Q: The target is a GNAT family N-acetyltransferase from Streptomyces, possibly one domain of it: MGMSVIVAAAQESDAEQIFRLQYLCFQSEAERYGNYRIEALVEPLDSVRASVGRDCVFVARLGDEVVGAVTGRVGEDGTARIGKLCVHPRLQRHGLGARLLLAVERALTTERGASLLRLHTGHRSDLNLRLYRRAGYAAVGDTTVDGVQQIVLEKAAPTGQEYAASA

The starting design is a minibinder of 68 residues: MDEVEEILVYLLRKSTDPVDVVEEFQEYFKGSPKALEKVIEMNRLLSEYRKIIAEGGSLEDFIEYLRQ

Computed backbone of the complex, before any changes:
């Protein structure tokens, strides 16, 4: 790419661009699965703003534009749940998803104390499935979200391990 | 047209940016009964609007779709 994409922890000022990117990225997923209740698609801007302040949120920036985002949070059981991973369609397949995933995993494990990393995706979401498997996640079961079956994938929290070379 | 459809059409006339429409729609119904269900319906209707626009249609074609 001609310009560098920078992955960094989100700032509150990123919230509107994250909100807009989530709509752009998740409307096609809603159509694919018939699920218009996806949190990333229905949450208001104030919810995104609160999440940036509360959760472990990372963005990919191309100049001043947010072109990718991901959210993680650690539950009471020490399991980090990663979701809302999105990359602008024009920049997909450039490794940004892997870079975002690595960044949030590192923050969840080193700063938030996660012992287990967990995420969900639809069984027809081939790009996501390939990304997660390359990042070391393994399918552990299924769950149902709003009547749509999803694959649950997990990875044990890495102990200082880096995934940059595999991005 | 019902209330969700009327507000959505009003907002689409004001702005050509669908994401501005989404944000304004959510603000309009904030705190109202069944706000979540209205947002879900709005997102589904916007999917139909996007299809119409992608095929070369207009907002008026979308309004006609809603009246069926």
């Amino acid at each position: 790419m001609g310009m560098s994409v920078i992955v960094a922890a989100a700032q509150e000022s990123d919230a509107e661009q994250i909100f807009r990117l989530q709509y752009l990225c998740f409307q096609s997923e809603a159509e694919r699965y018939g699920n218009y209740r996806i949190e990333a698609l229905v949450e208001p801007l104030d919810s995104v703003r609160a999440s940036v302040g509360r959760d472990c949120v990372f963005v990919a920036r191309l100049g001043d534009e947010v072109v990718g985002a991901v959210t993680g949070r650690v539950g009471e059981d020490g399991t980090a749940r990663i979701g809302k991973l999105c990359v602008h369609p024009r920049l997909q397949r450039h490794g940004l998803g892997a870079r975002l995933l690595l960044a949030v995993e590192r923050a969840l494990t080193t700063e938030r104390g996660a012992s287990l990393l967990r995420l969900h995706t639809g069984h027809r979401s081939d790009l996501n499935l390939r990304l997660y498997r390359r990042a070391g996640y393994a399918a552990v079961g299924d769950t149902t979200v709003d009547g749509v079956q999803q694959i649950v994938l997990e990875k044990a929290a890495p102990t200082g391990q880096e995934y940059a070379a595999s991005a | 047209m019902d209330e969700v459809e009327e507000i959505l059409v009003y907002l689409l006339r004001k702005s050509t940016d669908p994401v501005d429409v989404v944000e304004e729609f959510q603000e309009y119904f904030k705190g109202s009964p069944k706000a979540l269900e209205k947002v879900i319906e709005m997102n589904r209707l916007l999917s139909e609007y996007r299809k119409i626009i992608a095929e070369g249609g207009s907002l008026e074609d979308f309004i006609e779709y809603l009246r069926q």

Where do they meet?

A: The binder's second helix lies against target Phe19, Arg20 and Tyr23, with binder Asp17 and Asp20 pairing with that arginine. Its third helix covers target loop residues Tyr36, Arg37, Leu41 and Val42 and reaches target Glu31. All structures and outcomes here are computed predictions, with no binding measured.

Q: The first round puts arginine in place of Lys30 and lysine in place of Arg50. Does binding get worse or better?

A: Worse, most likely. Binder loop position 30 keeps its salt bridge to target Asp46, but Lys50, in the third helix, loses the one to target Glu31 and only grazes Gln27. Binder Asn43 also loses its hydrogen bond to the target's Leu41 backbone. Position 50 looks the likelier cause, though neither swap is tested alone.

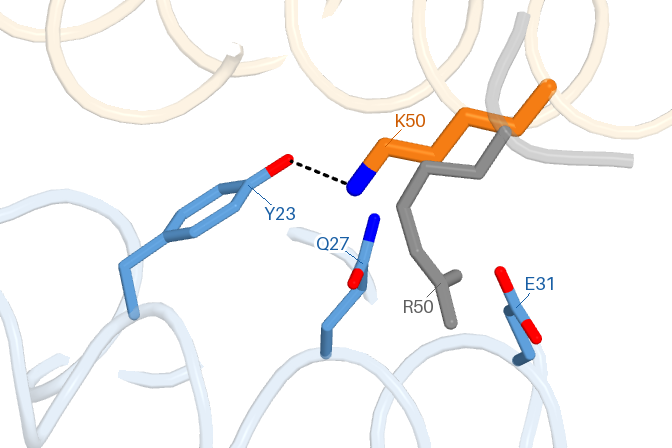
Lysine (orange) in place of binder Arg50 (gray), with target Tyr23, Gln27 and Glu31 (blue). These views use one predicted model apiece and draw its polar contacts as dashes; some don't hold up in repeat predictions, and the text doesn't count them.

Q: If we introduce valine in place of Leu36, should we expect the binder to improve?

A: No, expect a decline. Leucine in the third helix rests against target Val42, whereas the shorter valine has no lasting contact. Binder Val19, Gln26 and Asn43 lose packing too, so the cost may lie in a wider loosening.

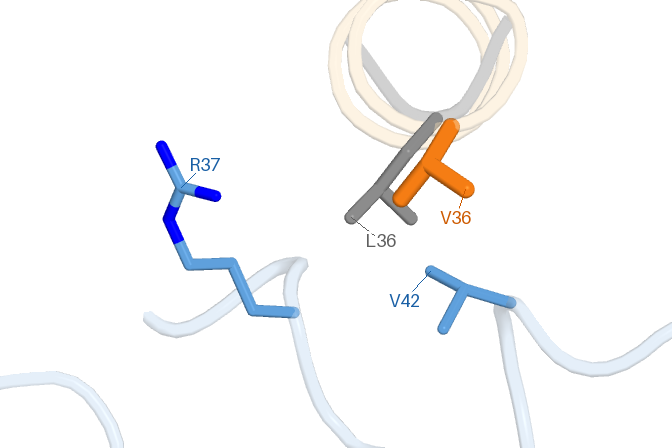
Valine in place of binder Leu36, with target Arg37 and Val42.

Q: Is leucine in place of Pro18, with tyrosine in place of Ala35, an improvement or a regression?

A: A predicted improvement, and both swaps carry forward. Neither old residue has a steady contact. Leu18, in the second helix, now brushes target Tyr23, and Tyr35, in the third, brushes target Pro44. Binder Asn43 gains a hydrogen bond to the target's Tyr36 backbone but stops packing against Leu41. Such small changes do not fully explain the gain.

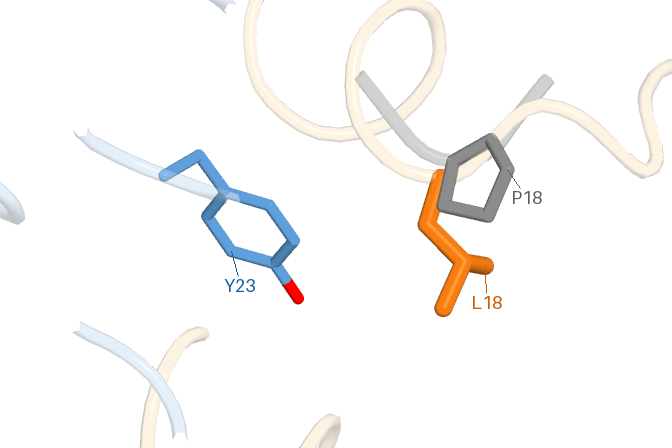
Leucine in place of binder Pro18, with target Tyr23.

Q: Would a variant with phenylalanine in place of Tyr35 and histidine in place of Leu46 beat the running best?

A: Probably not; it is predicted to fall far short. Phe35 loses the light touch on target Pro44. His46, in the third helix, packs against and hydrogen-bonds to target Tyr23, which leucine only grazes, but binder Val19 loses its hold on that ring. The new contact may displace a more useful one.

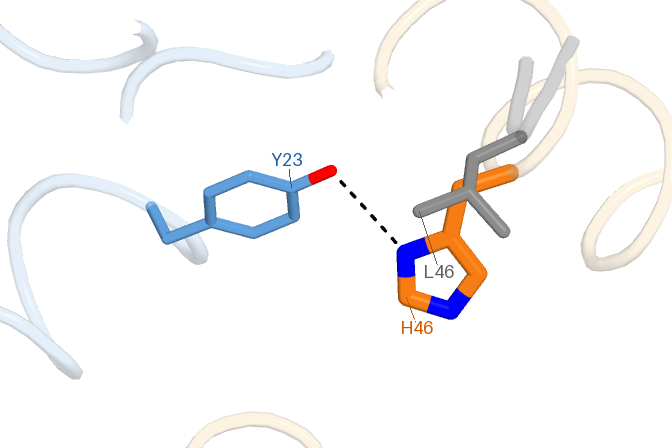
Histidine in place of binder Leu46, with target Tyr23.

Q: Does binding get worse or better with leucine in place of Tyr35 and tryptophan in place of Val39?

A: Much worse, most likely. The prediction cannot place this binder reliably, so there are no new contacts to read. Val39 sits against target Val42, where tryptophan may be too bulky, though Leu35 could contribute.

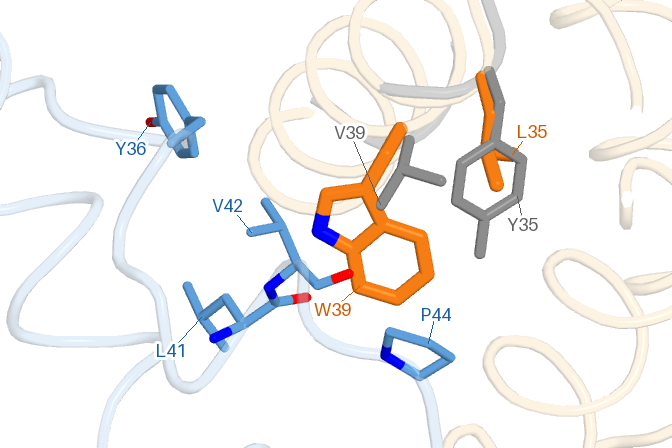
Tryptophan in place of binder Val39 and leucine in place of Tyr35, overlaid on the earlier pose, with target Tyr36, Leu41, Val42 and Pro44.

Q: With serine in place of Arg44, should we expect improvement?

A: No, expect a steep decline. Arginine reaches from the third helix to lie against target Tyr36, while serine finds no steady partner. This lone swap suggests that a long side chain against that ring matters.

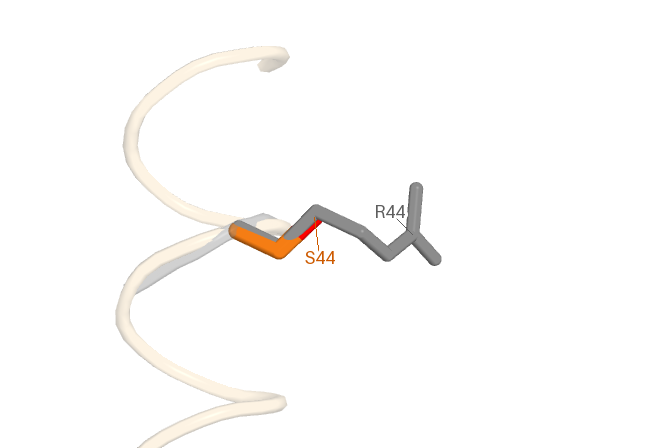
Serine in place of binder Arg44, with the old binder overlaid on the new pose.

Q: Is lysine in place of Asn43, with glutamate in place of Leu46, an improvement or a regression?

A: A large predicted regression, with no dependable pose. In the running best, Asn43 hydrogen-bonds to the target backbone at Tyr36 and Leu41, and Leu46 skims target Tyr23. Burying charges there may be costly, but the two effects cannot be separated.

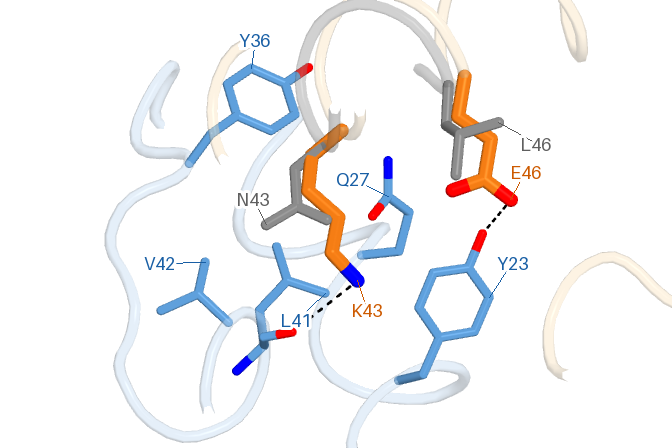
Lysine in place of binder Asn43 and glutamate in place of Leu46, with target Tyr23, Tyr36 and Leu41.

Q: Would asparagine in place of Glu23, with alanine in place of Leu36, beat the running best?

A: Probably not; they are predicted to be even. Asn23, in the second helix, stays against target Phe19 and removes a negative charge near target Glu16. However, Ala36 loses target Val42, binder Asn43 loses its bond to target Tyr36, and binder Glu27 nears the like-charged target Asp46. Gains and losses may cancel.

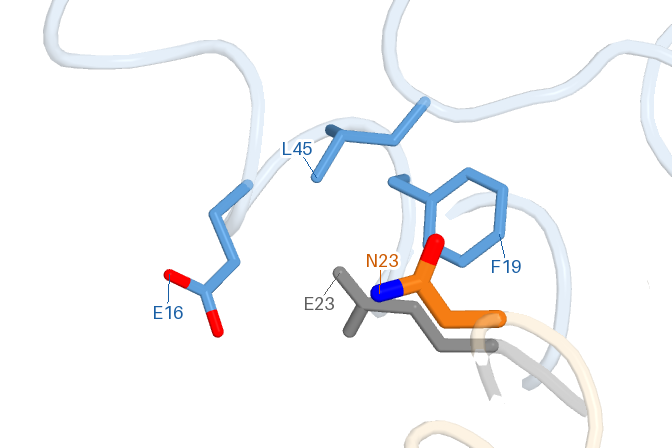
Asparagine in place of binder Glu23, with target Glu16, Phe19 and Leu45.

Q: Does binding get worse or better with just leucine in place of Glu23?

A: Better, most likely, and this becomes the running best. Leucine removes the like charge beside target Glu16 and touches target Leu45 as well as Phe19, which binder Val22 now also meets. A nonpolar side chain seems to suit this greasy patch.

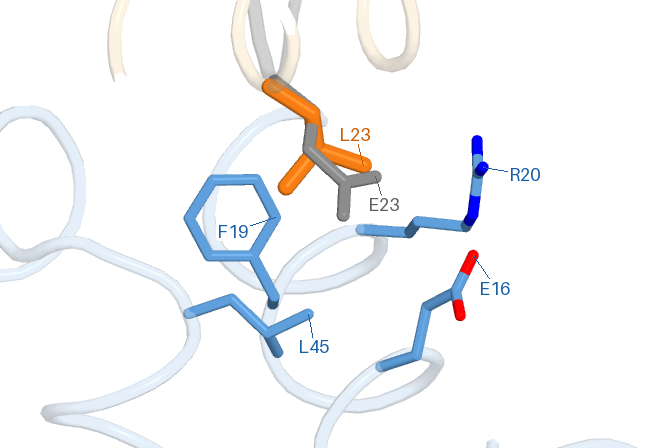
Leucine in place of binder Glu23, with target Glu16, Phe19, Arg20 and Leu45.

Q: Should we expect a gain from threonine in place of both Arg44 and Ser47?

A: No, expect a decline. Thr44 hardly reaches target Tyr36. One helical turn along, Ser47 hydrogen-bonds to target Glu31 and Tyr36, whereas Thr47 merely brushes target Gln27 and Tyr36. Either loss could be responsible.

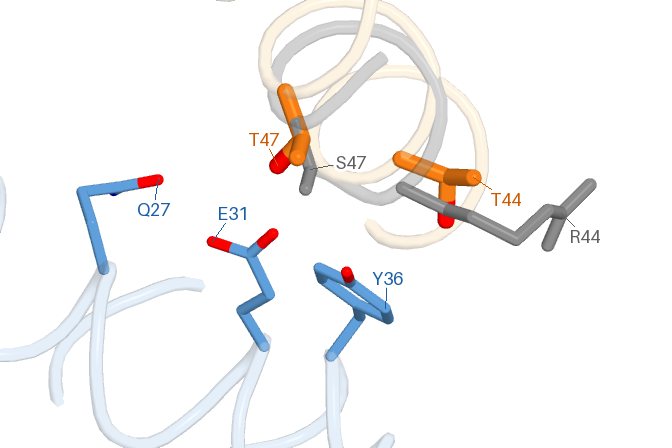
Threonine in place of binder Arg44 and Ser47, with target Gln27, Glu31 and Tyr36.

Q: Is lysine in place of Glu6, with histidine in place of Asn43, an improvement or a regression?

A: Neither; it is predicted to perform on par, so the running best stands. Position 6, in the first helix, has no steady contact either way. His43 keeps the bond to the target's Leu41 backbone and trades the one to Tyr36 for added packing on target Tyr23 and Leu41. Binder Gln26 gains a bond to the target's Val42 backbone. The exchange appears balanced.

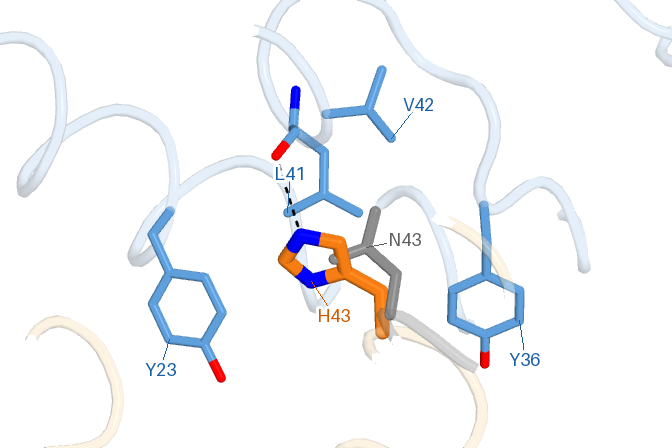
Histidine in place of binder Asn43, with target Tyr23, Tyr36, Leu41 and Val42.

Q: Would alanine in place of Gln26 beat the running best?

A: Probably not; it is expected to fall short. In the running best, this second-helix glutamine leans on target Phe19. Alanine appears too short to keep any contact.

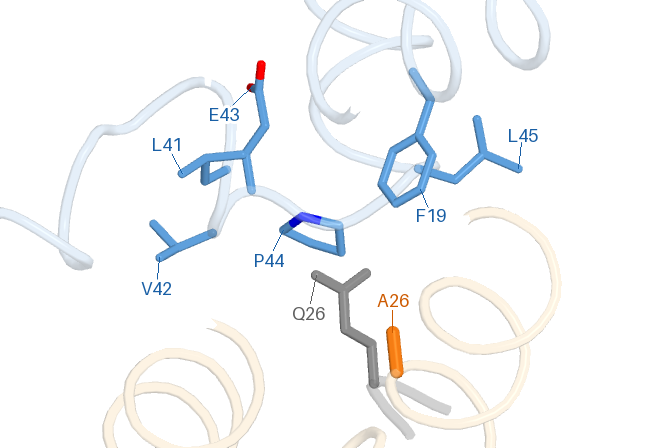
Alanine in place of binder Gln26, with target Phe19, Val42 and Pro44.

Q: Does binding get worse or better with proline in place of Val22 and threonine in place of Ser47?

A: Much worse, most likely, and no reliable placement emerges. Val22 normally nestles against target Phe19 and Tyr23, and proline, lacking a backbone NH, may distort the second helix. Threonine could also disturb the bonds to target Glu31 and Tyr36.

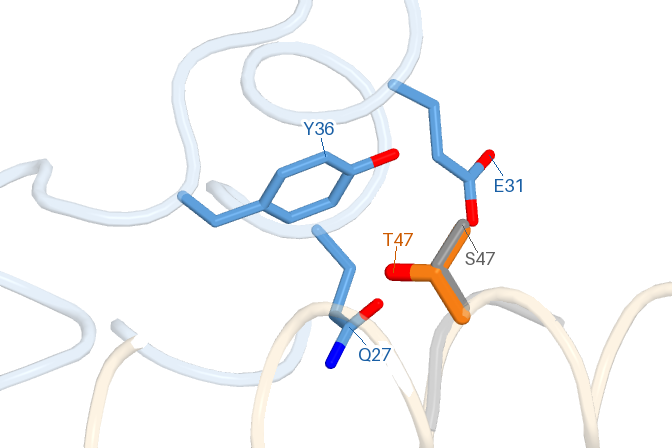
Threonine in place of binder Ser47, overlaid on the earlier pose, with target Gln27, Glu31 and Tyr36.

Q: If we introduce glutamate in place of Ser47, should the binder improve?

A: No, expect a decline. Glutamate still hydrogen-bonds to target Tyr36, but sets a negative charge beside target Glu31, whose salt bridge with binder Arg50 disappears. Repulsion is a plausible cause.

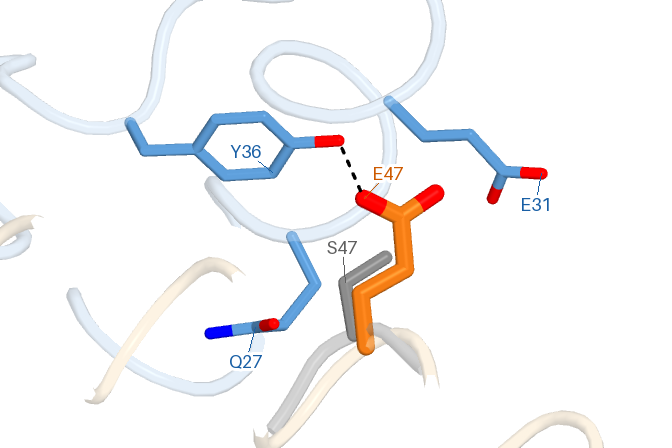
Glutamate in place of binder Ser47, with target Gln27, Glu31 and Tyr36.

Q: Is phenylalanine in place of Leu23, with histidine in place of Asn43, an improvement or a regression?

A: A predicted improvement, and both swaps are kept. Phe23 covers target Phe19 and Leu45 as leucine does, while His43 again trades a backbone bond for broader packing. Binder Leu18 settles onto target Tyr23, binder Arg50 hydrogen-bonds to that tyrosine, and binder Gln26 bonds to the target's Val42 backbone, although binder Val22 and Gln26 leave target Phe19. Histidine's earlier tie suggests that phenylalanine or the pairing helps, but neither swap is isolated.

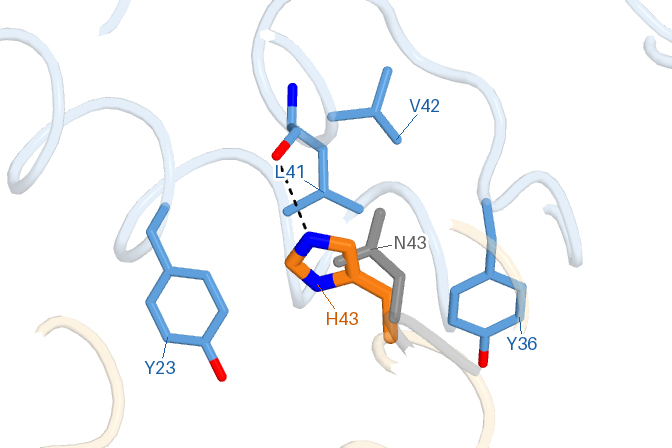
Histidine in place of binder Asn43, with target Tyr23, Tyr36, Leu41 and Val42.

Q: Would tryptophan in place of Val19, with phenylalanine in place of Ile40, beat the running best?

A: Probably not; it is predicted to fall short. Val19 fits against target Phe19, Arg20 and Tyr23, but tryptophan keeps only the arginine, which loses its salt bridges to binder Asp17 and Asp20. Phe40 keeps target Arg37 and exchanges Tyr36 for Val42, which binder Leu36 no longer touches. The larger rings may crowd out their neighbors.

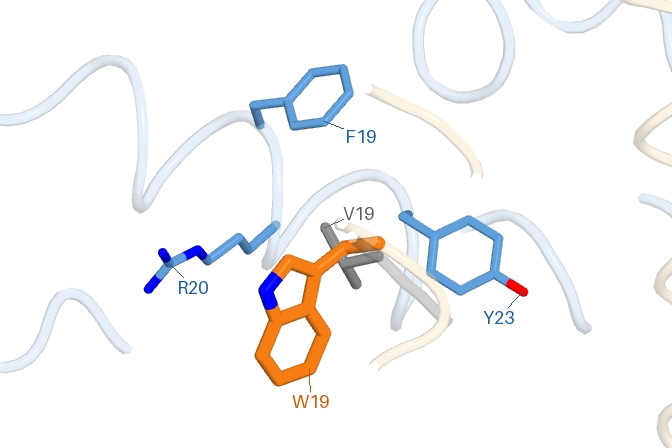
Tryptophan in place of binder Val19, with target Phe19, Arg20 and Tyr23.

Q: Does binding get worse or better with isoleucine in place of Val39 and tyrosine in place of His43?

A: Much worse, most likely. Both positions keep their partners, yet binder Ser47 loses target Tyr36 and binder Leu18 loses its packing on target Tyr23. Extra bulk at the center may pry the surroundings apart.

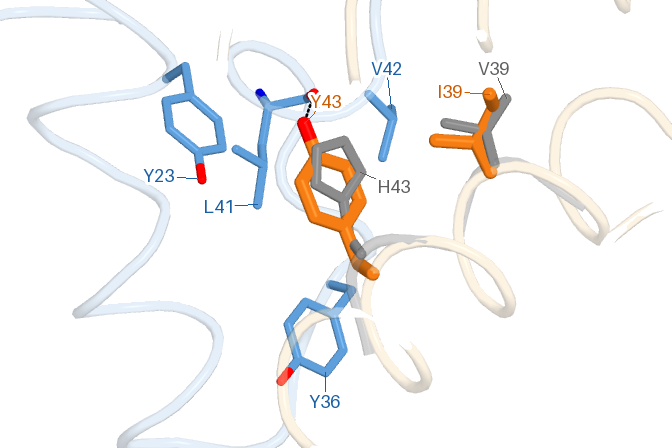
Tyrosine in place of binder His43 and isoleucine in place of Val39, with target Tyr23, Tyr36, Leu41 and Val42.

Q: Should we expect improvement from lysine in place of Arg44 and phenylalanine in place of Leu46?

A: No, expect a large decline. Lys44 still lies against target Tyr36. Phe46 presses on target Tyr23, which leucine only skims, while binder Leu18 slips off it. Competition for that ring is possible, but the contacts do not explain so large a drop.

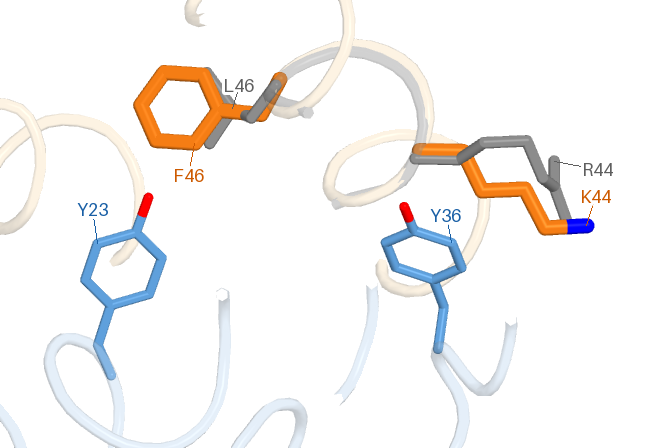
Lysine in place of binder Arg44 and phenylalanine in place of Leu46, with target Tyr23 and Tyr36.

Q: Is histidine in place of Lys30, with glutamate in place of Leu36, an improvement or a regression?

A: A large predicted regression. His30 rests on target Pro44 and gives up the salt bridge to target Asp46. Glu36 keeps target Val42 and pairs with Arg37, but binder Asp17 loses its bridge to target Arg20, and binder Val19 leaves target Phe19. The new contacts apparently cannot repay those losses.

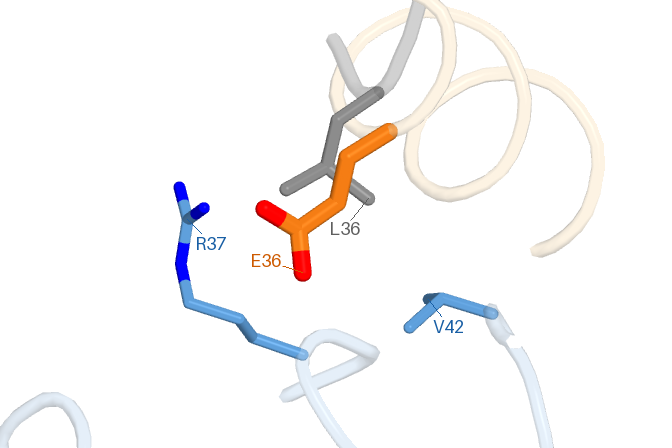
Glutamate in place of binder Leu36, with target Arg37 and Val42.

Q: Which design comes out best overall?

A: The one carrying Leu18, Phe23, Tyr35 and His43, predicted to bind far better than the start: MDEVEEILVYLLRKSTDLVDVVFEFQEYFKGSPKYLEKVIEMHRLLSEYRKIIAEGGSLEDFIEYLRQ

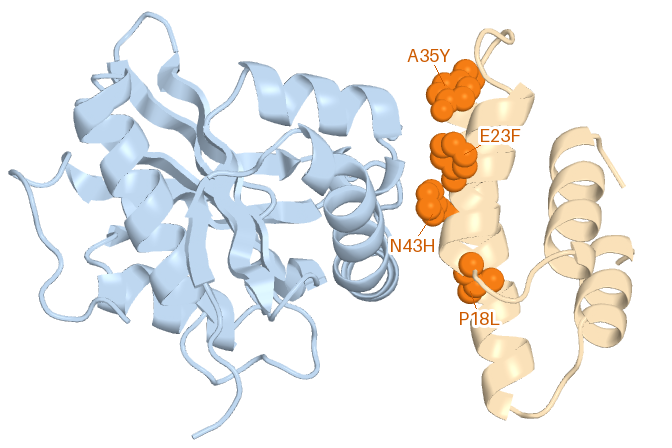
The final complex, with the target pale blue, the binder pale orange and side chains changed from the start as orange spheres.

Q: What does this target want from a binder?

A: The predictions favor a nonpolar side chain at binder position 23, over target Phe19 and Leu45, and compact valines at 19, 22 and 39. Along the target's loop they favor binder Gln26, Leu36 and Ile40, histidine or asparagine at 43 to bond with the backbone, and Arg44 against target Tyr36. Small, polar binder Ser47 and positive Arg50 suit target Glu31, while binder Asp17, Asp20 and Lys30 supply the other salt bridges. Binder Leu18 and Tyr35 are supported only as a pair.

They disfavor cutting binder Gln26 or Arg44 down to a small residue, valine at 36, and negative charge at 47. Less certainly, since those swaps come in pairs, they also disfavor proline at 22, replacing Leu46, and extra bulk at 19, 39, 40 or 43, where a larger side chain can cost its neighbors their contacts.